# Editing a minibinder against a probable inosine/xanthosine triphosphatase

The target is a probable inosine/xanthosine triphosphatase from Candidatus Woykebacteria bacterium RBG_13_40_15.

Target sequence: MRVALGSTSPPKIKAVKAAFKKAFSEPVEVVTVKVPSGVSDQPSTDKETYQGAFNRATNARKEAKADFGVGIEGGIHKHDHGVFSNAWIVVLGENEKIGIGTSARFQLPPKVLRLMERGDEMGVVMDKVAGTKNIKLRGGAYSVLSDGKLSRWEAYEQGVLSALMPFLTLEYWD

Starting binder sequence: QSRLEREIEEVKEYIKMVQEVIEELKADYPVMSDHQIEALEDLEEEVEEAKEFLAELKAELAAQ

This is the structural model for those sequences.
């Protein structure tokens, strides 16, 4: 099967390939497609983040003429108990069948939030807080904030598996 | 283990992960589109950037 991913991000590629290999017994080809999200660079609501993931899945599947399209969009979400981050994952299949999931949602430290309120992007803020120049090369916020206990690709793999549920248990989703 | 030593291990793990992705994509596509060739070139550049950062961290550790 051909799976189009609307990103060139290494942890997303690894996550999609790992999740699809776990979910299906047939060979899996992952095709990466560089597509725009159609939303802001750092979505600030679940609605905007989902739309980004949907756009990436749609455009990637169409461009690669794939069996599945996958979009993974990270965002920030304000709730009563704090500000959180995670990714929304959309999987599009045949006949416009859609699966939706999210990666593990985690709380942002107050120090990070105060710096972001001054207008800085989360990657820049995380570099400052962690005392590093390139947090992505250390596995991003997931890995840095969990002290290496939770990697970004592992969180994305879980999210992709969650989004695959409608394709794995068809009897529940009719 | 010091914070710097932990950073070095994290960057090594990242490099290994990206290299695994590169090898899997090459195995999936014996004949690549221009799109896939560009994606692999971007991933190879990611590896080189990470190796440079790793060398900087190792030099910093050795100076302590």
């Amino acid at each position: 099967m051909r799976v189009a991913l609307g990103s060139t991000s290494p942890p997303k590629i690894k996550a999609v390939k790992a999740a699809f290999k776990k979910a299906f017994s047939e060979p899996v080809e992952v095709v990466t497609v560089k597509v725009p999200s159609g939303v802001s660079d750092q979505p600030s609501t679940d609605k905007e983040t989902y739309q980004g993931a949907f756009n990436r899945a749609t455009n990637a599947r169409k461009e690669a003429k794939a069996d599945f399209g996958v979009g993974i969009e990270g965002g920030i979400h304000k709730h009563d108990h704090g500000v959180f981050s995670n990714a929304w994952i959309v999987v599009l299949g045949e006949n416009e069948k859609i699966g939706i999931g999210t990666s593990a949602r985690f709380q942002l430290p107050p120090k990070v939030l105060r710096l972001m309120e001054r207008g800085d992007e989360m990657g820049v803020v995380m570099d400052k807080v962690a005392g590093t120049k390139n947090i992505k090369l250390r596995g991003g916020a997931y890995s840095v904030l969990s002290d290496g206990k939770l990697s970004r690709w592992e969180a994305y793999e879980q999210g992709v598996l969650s989004a695959l549920m409608p394709f794995l248990t068809l009897e529940y989703w009719d | 283990q010091s914070r710097l030593e932990r950073e070095i291990e994290e960057v090594k793990e990242y490099i290994k992960m990206v290299q695994e992705v590169i090898e899997e994509l090459k195995a999936d596509y014996p004949v690549m589109s221009d799109h896939q060739i560009e994606a692999l070139e971007d991933l190879e550049e990611e590896v080189e950037e990470a190796k440079e950062f790793l060398a900087e961290l190792k030099a910093e550790l050795a100076a302590q």

Every structure and binding outcome described here is computed rather than measured.

## R6S/Y14W

What follows from shrinking one side chain and enlarging another on the binder's first helix?

Prediction: The variant ranks worse than the start. W14 reaches beyond target L137 to P10, P11 and K136, but binder positions 6 and 7 lose salt bridges to target D147 and R138, possibly outweighing the added packing.

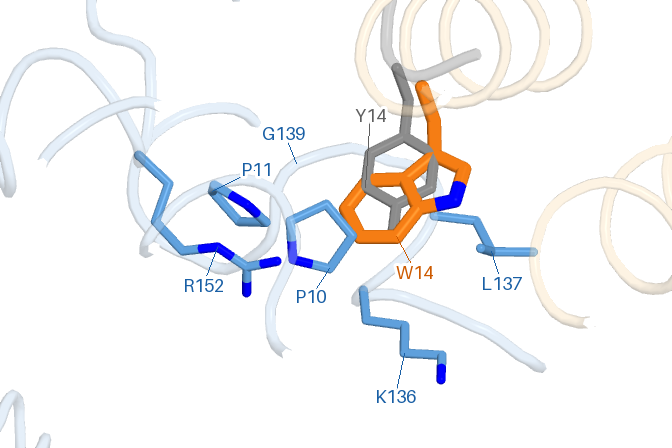
Y14W (old side chain gray, new orange) with target P10, P11, K136 and L137 (blue). Only one of the repeated predictions is pictured each time, with dashes for its possible hydrogen bonds; the text goes by what most predictions agree on, which may be fewer bonds.

## L25M/Y29I/L43I/E46I

How do a methionine and three isoleucines fare?

Prediction: Predicted binding is about unchanged, and the start remains the running best. Binder M25 leaves target I13, and loop residue I29 only grazes the target strand. I46 trades a salt bridge with target K136 for packing against P10, perhaps compensating.

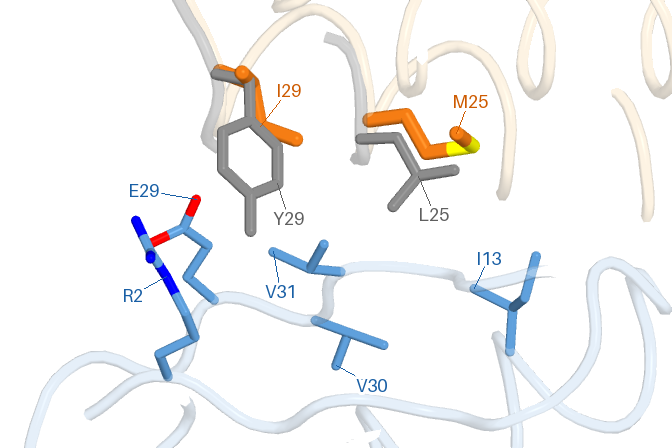
Y29I and L25M with target I13, E29, V30 and V31.

## E7R/Y14P/E49K/F53W

What do two charge reversals, a proline and a larger ring do?

Prediction: Predicted binding is far weaker, with no reliable placement. Proline may disrupt the first helix where binder Y14 met target L137, while R7 could repel target R138, formerly its position's salt-bridge partner.

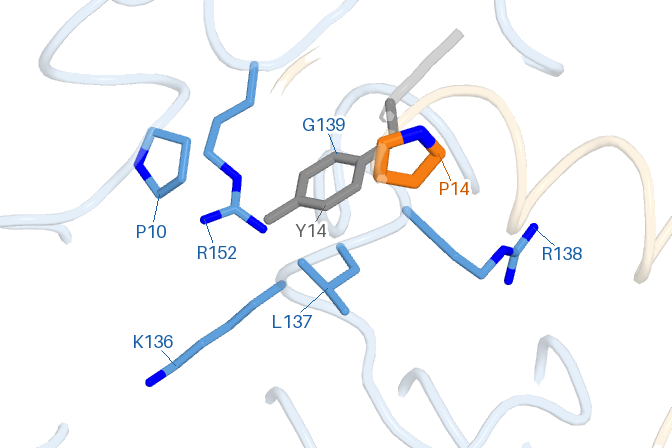
Y14P with target P10, L137 and R138.

## Y14H/E20K/V21T/Q36E

How does the interface respond to these polar replacements?

Prediction: The variant ranks far worse, and its position is uncertain. E20K replaces the acid paired with target K14 by a like charge, and V21T adds a hydroxyl where valine met target I13 and K14. Either could contribute.

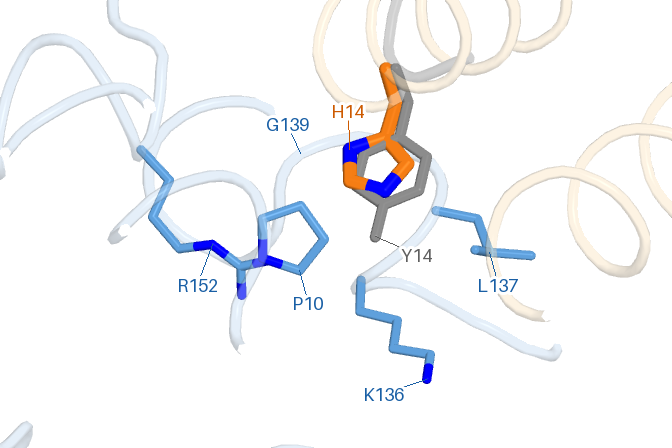
Y14H, overlaid on the earlier pose, with target P10, K136 and L137.

## R6S/V21F/E24R/Y29I

What happens when the first helix and loop change together?

Prediction: Predicted affinity decreases sharply, leaving no dependable docking. Binder F21 may crowd target I13 and K14, which valine fitted, and R24 puts positive charge where glutamate met target K17.

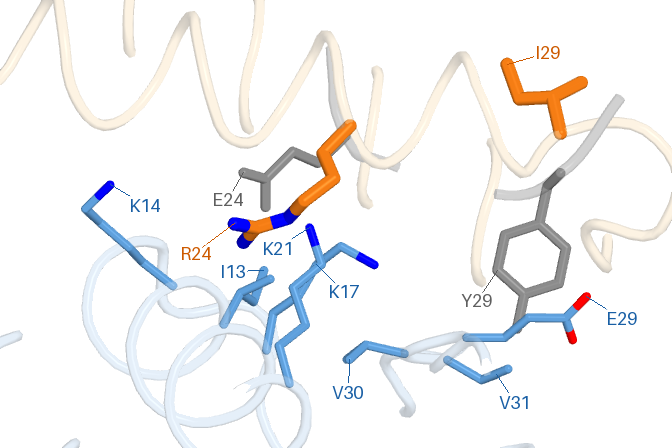
Y29I and E24R, overlaid on the earlier pose, with target K17, E29 and V31.

## E10D/Y14S/A39H/E49D

What comes of shortening three side chains and enlarging a fourth?

Prediction: The variant greatly underperforms in silico and cannot be placed reliably. Binder D10 may fall short of target R138, S14 lacks the ring that met target L137, and H39 could crowd target T32.

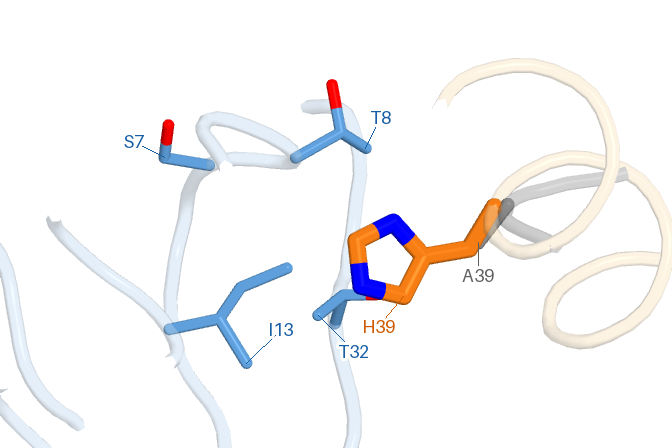
A39H, overlaid on the earlier pose, with target T8 and T32.

## E20Q/V21W/Y29H/Q36L

How do these edits around the binder's turn fare?

Prediction: Predicted binding is much weaker, with no trustworthy arrangement. Binder Q20 cannot keep the salt bridge to target K14, L36 lacks the amide that hydrogen-bonded to target T32's backbone, and W21 may be too bulky.

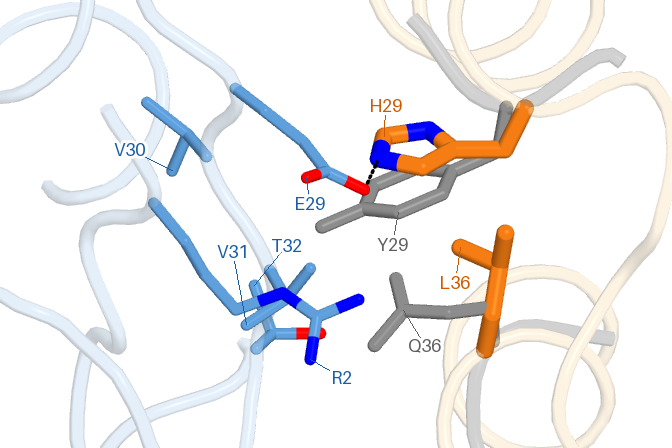
Y29H and Q36L with target E29, V31 and T32.

## E10Q/P30E/L43N/E49M

What is the effect of two amides, a loop acid and a methionine?

Prediction: The variant ranks better and becomes the running best. Binder Q10 hydrogen-bonds to target R138 in place of a salt bridge. N43 keeps leucine's contact with target P10 and adds a hydrogen bond to target T8's backbone. Binder D42 also engages T8, and E38 meets target K34. This polar anchoring plausibly helps, though no edit is isolated.

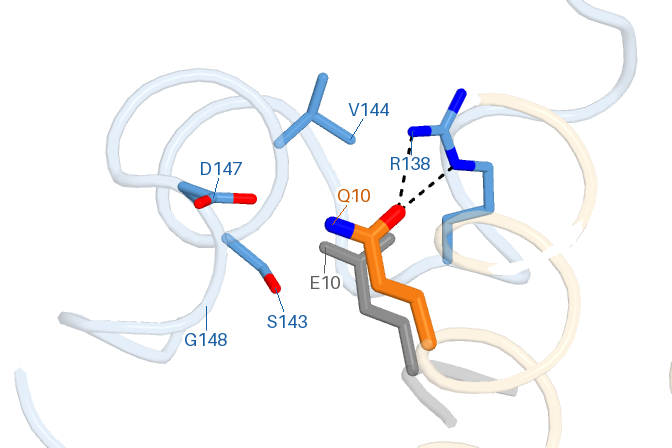
E10Q with target R138, S143 and D147.

## V11Y/H35I/E38W/N43Y

What do three aromatics and an isoleucine bring?

Prediction: Predicted affinity decreases greatly, and the docking becomes uncertain. Binder Y43 replaces the amide bonded to target T8, and the large rings may not fit beside target P10, K34 or R138.

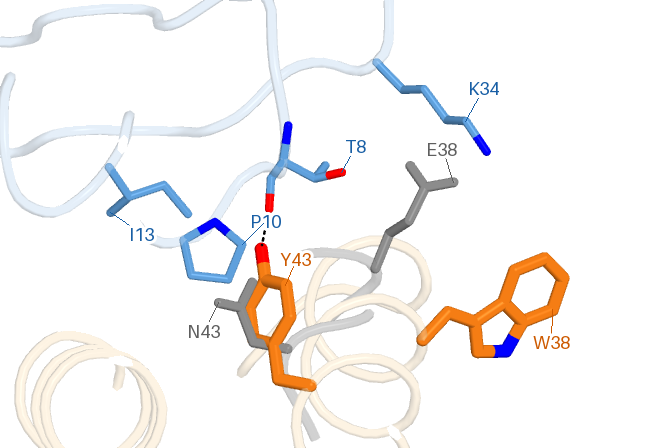
N43Y and E38W with target T8, P10 and K34.

## V18I/M49E

How does enlarging valine while restoring glutamate turn out?

Prediction: Predicted binding is stronger, and both edits carry forward. Binder I18 still meets target P10, perhaps more snugly with its extra carbon. E49 rests against target L137, which methionine only brushed, and binder E46 gains contact with P10. Either edit could be responsible.

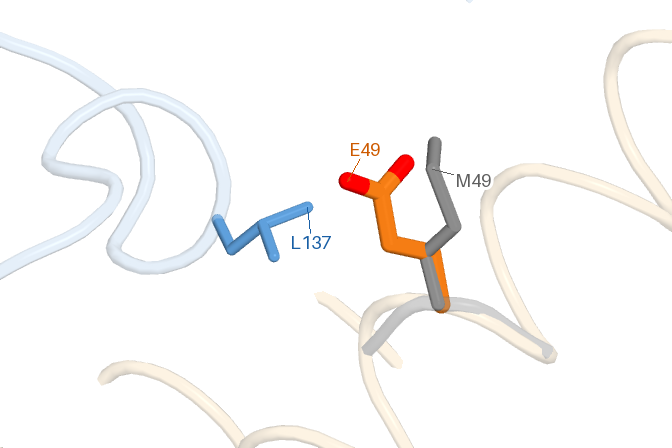
M49E with target L137.

## L4V/Y29P/Q36T/I37L

What happens when residues with little or no target contact change?

Prediction: The variant outperforms the running best in silico and replaces it. No new side chain touches the target consistently, and binder D28 and E30 approach the like-charged target E29, so contacts do not explain the gain. Proline might stiffen the loop.

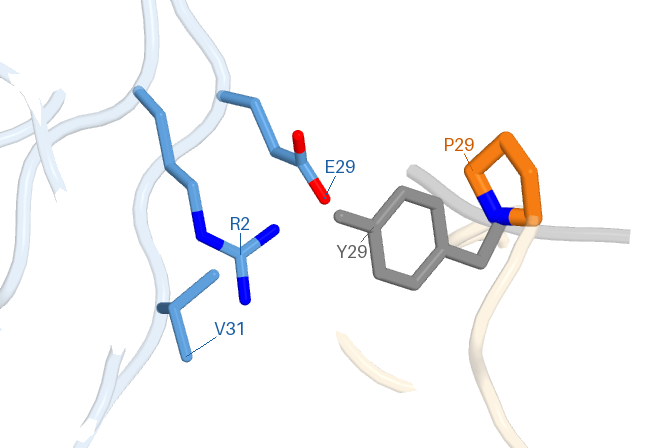
Y29P with target R2, E29 and V31.

## Q10V/A39L/A50V/E56D

How do three branched hydrophobic residues and a shorter acid fare?

Prediction: This variant ranks far worse, with no credible placement. Binder V10 cannot supply glutamine's hydrogen bond to target R138, and L39 may overfill the space where alanine met target T8.

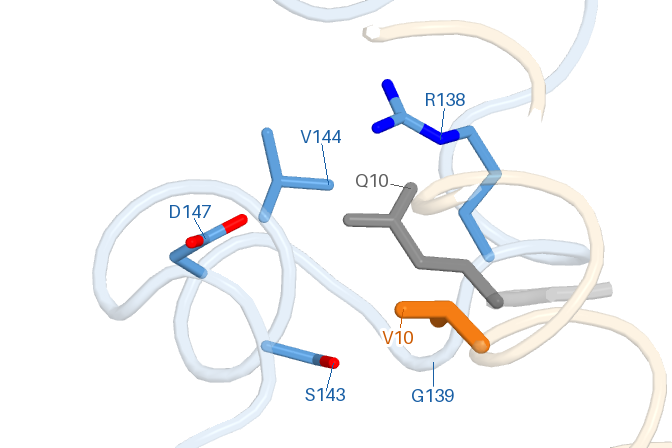
Q10V with target R138, S143 and D147.

## I18L/E20F/E38L/E46T

What follows from removing three acids and reshaping position 18?

Prediction: Predicted binding is far weaker. Binder L18, F20 and L38 still touch target P10, K14 and K34, respectively, but the salt bridges from positions 20 and 46 to target K14 and K136 disappear. Nonpolar contact may be a poor substitute beside these lysines.

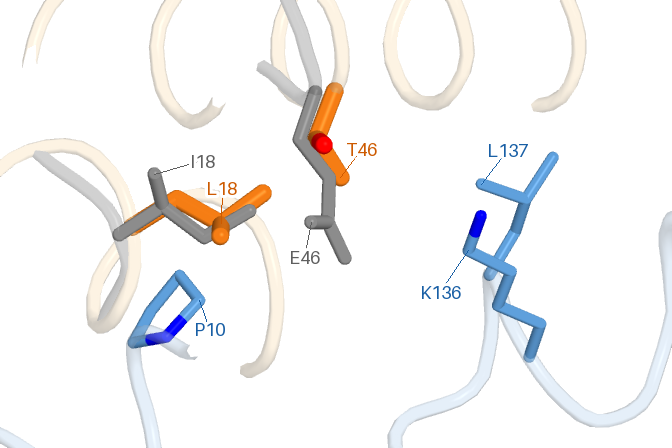
E46T and I18L with target P10, K136 and L137.

## Y14I/E38Q/E46W/E56Q

What if position 14 loses a ring, position 46 gains one, and two acids become amides?

Prediction: The variant underperforms badly in silico. Binder I14 adds contacts with target R138 and W153, while W46 covers target T8, S9 and P10 but forfeits the K136 salt bridge. Lost charge pairing may matter more than the broader contact.

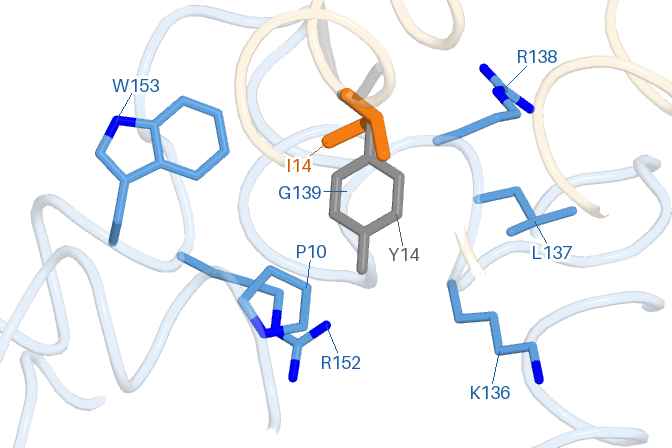
Y14I with target L137, R138, G139 and W153.

## E7M/V11P/I18V/N43L

How do two reversions combine with methionine and proline?

Prediction: Predicted affinity decreases steeply. Binder L43 and D42 lose their hydrogen bonds to target T8, and proline may distort the first helix. Salt bridges from binder positions 7 and 24 to target R138 and K17 also vanish.

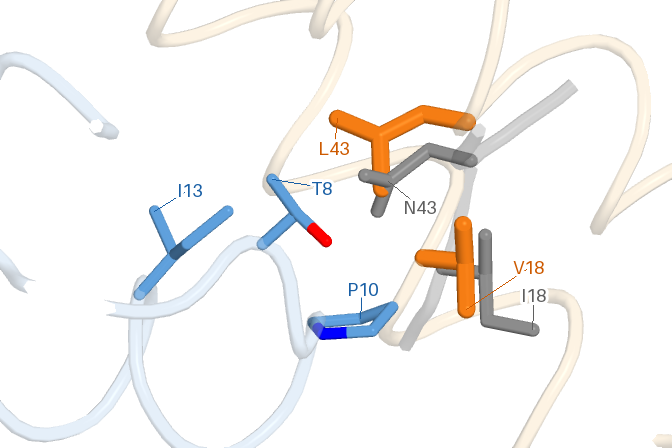
N43L and I18V with target T8, P10 and I13.

## R3M/Y14R/E20Q/E24Q

What does redistributing charge along the first helix do?

Prediction: The variant ranks far worse, and its binding geometry is unresolved. Binder Q20 and Q24 cannot form salt bridges with target K14 and K17, while R14 brings charge where tyrosine lay against target L137.

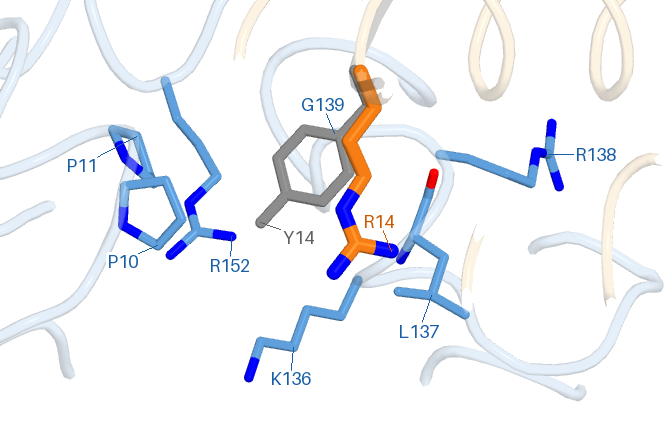
Y14R, overlaid on the earlier pose, with target L137, R138 and R152.

## M17L/F53L

How does leucine compare with methionine and phenylalanine?

Prediction: The ranking is about level, so the running best stays. Binder L17 preserves contact with target P10, P11 and K14. L53 keeps target L137 but not N134 or R138, suggesting those extra contacts are dispensable.

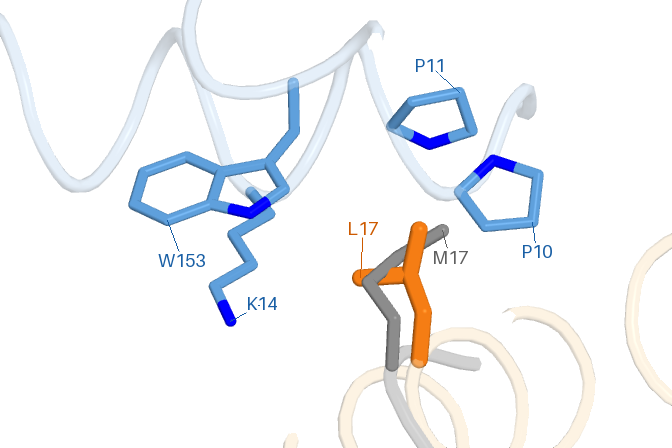
M17L with target P10, P11 and K14.

## E7M/V11T

What happens when two neighbors of target R138 change?

Prediction: Predicted affinity holds roughly steady, and neither edit is kept. Binder M7 lies against target R138 without the salt bridge, while T11 only skims it. That bridge therefore appears nonessential here.

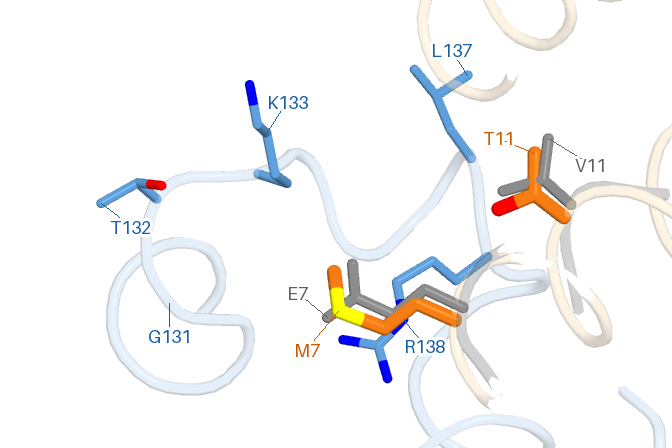
E7M and V11T with target L137 and R138.

## I18Y/E56W

How does an added aromatic on each helix fare?

Prediction: Predicted binding is much weaker. Binder Y18 reaches target P11 as well as P10, but binder V11, Y14 and D42 lose packing against target R138, G139 and T8, respectively. Tyrosine may shift the interface, though W56, which makes no lasting target contact, could act indirectly.

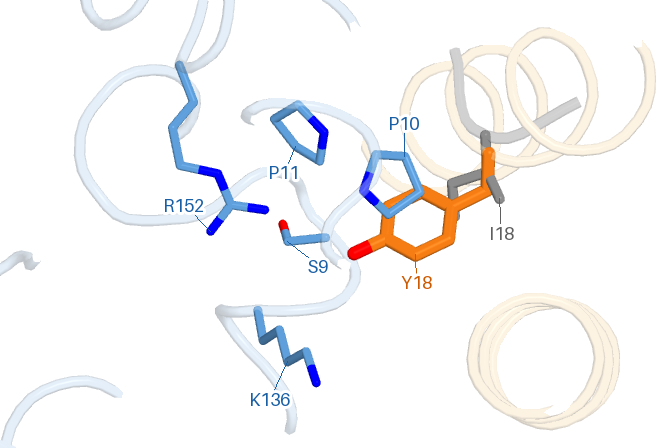
I18Y with target S9, P10 and P11.

## The resulting design

The overall best carries L4V/E10Q/V18I/Y29P/P30E/Q36T/I37L/L43N. It ranks far better than the start, and its interface is predicted with confidence.

Final binder sequence: QSRVEREIEQVKEYIKMIQEVIEELKADPEVMSDHTLEALEDNEEEVEEAKEFLAELKAELAAQ

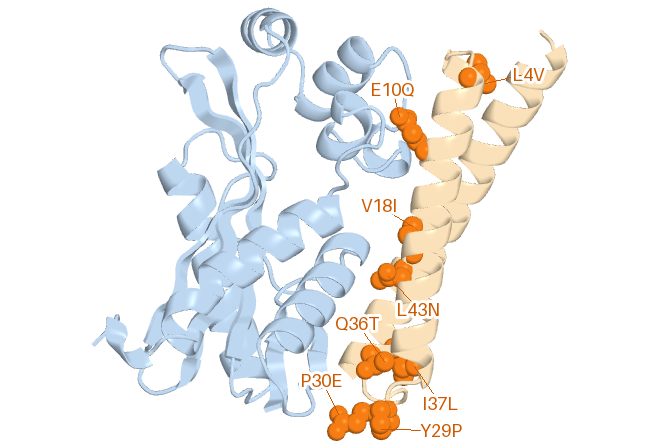
The final complex, with the target pale blue, the binder pale orange and side chains that differ from the start as orange spheres.

## What this target wants

The predictions favor moderately sized hydrophobic residues at binder positions 17, 18 and 21, covering target P10, P11, I13 and K14. Methionine or leucine serves at 17. Binder Y14 and either phenylalanine or leucine at 53 cover target L137.

Around this core, they favor acids facing lysines: binder E20, E24, D42 and E46 pair with target K14, K17, K34 and K136, respectively. Binder N43 and D42 hydrogen-bond to target T8 beside the small binder A39. At target R138, binder Q10 supplies a hydrogen bond, and charge at position 7 appears optional.

The predictions disfavor variants that strip several interface acids, put proline within the first helix, or add bulky side chains at 18, 21, 39 or 43. Because these edits come in groups, each preference remains an inference.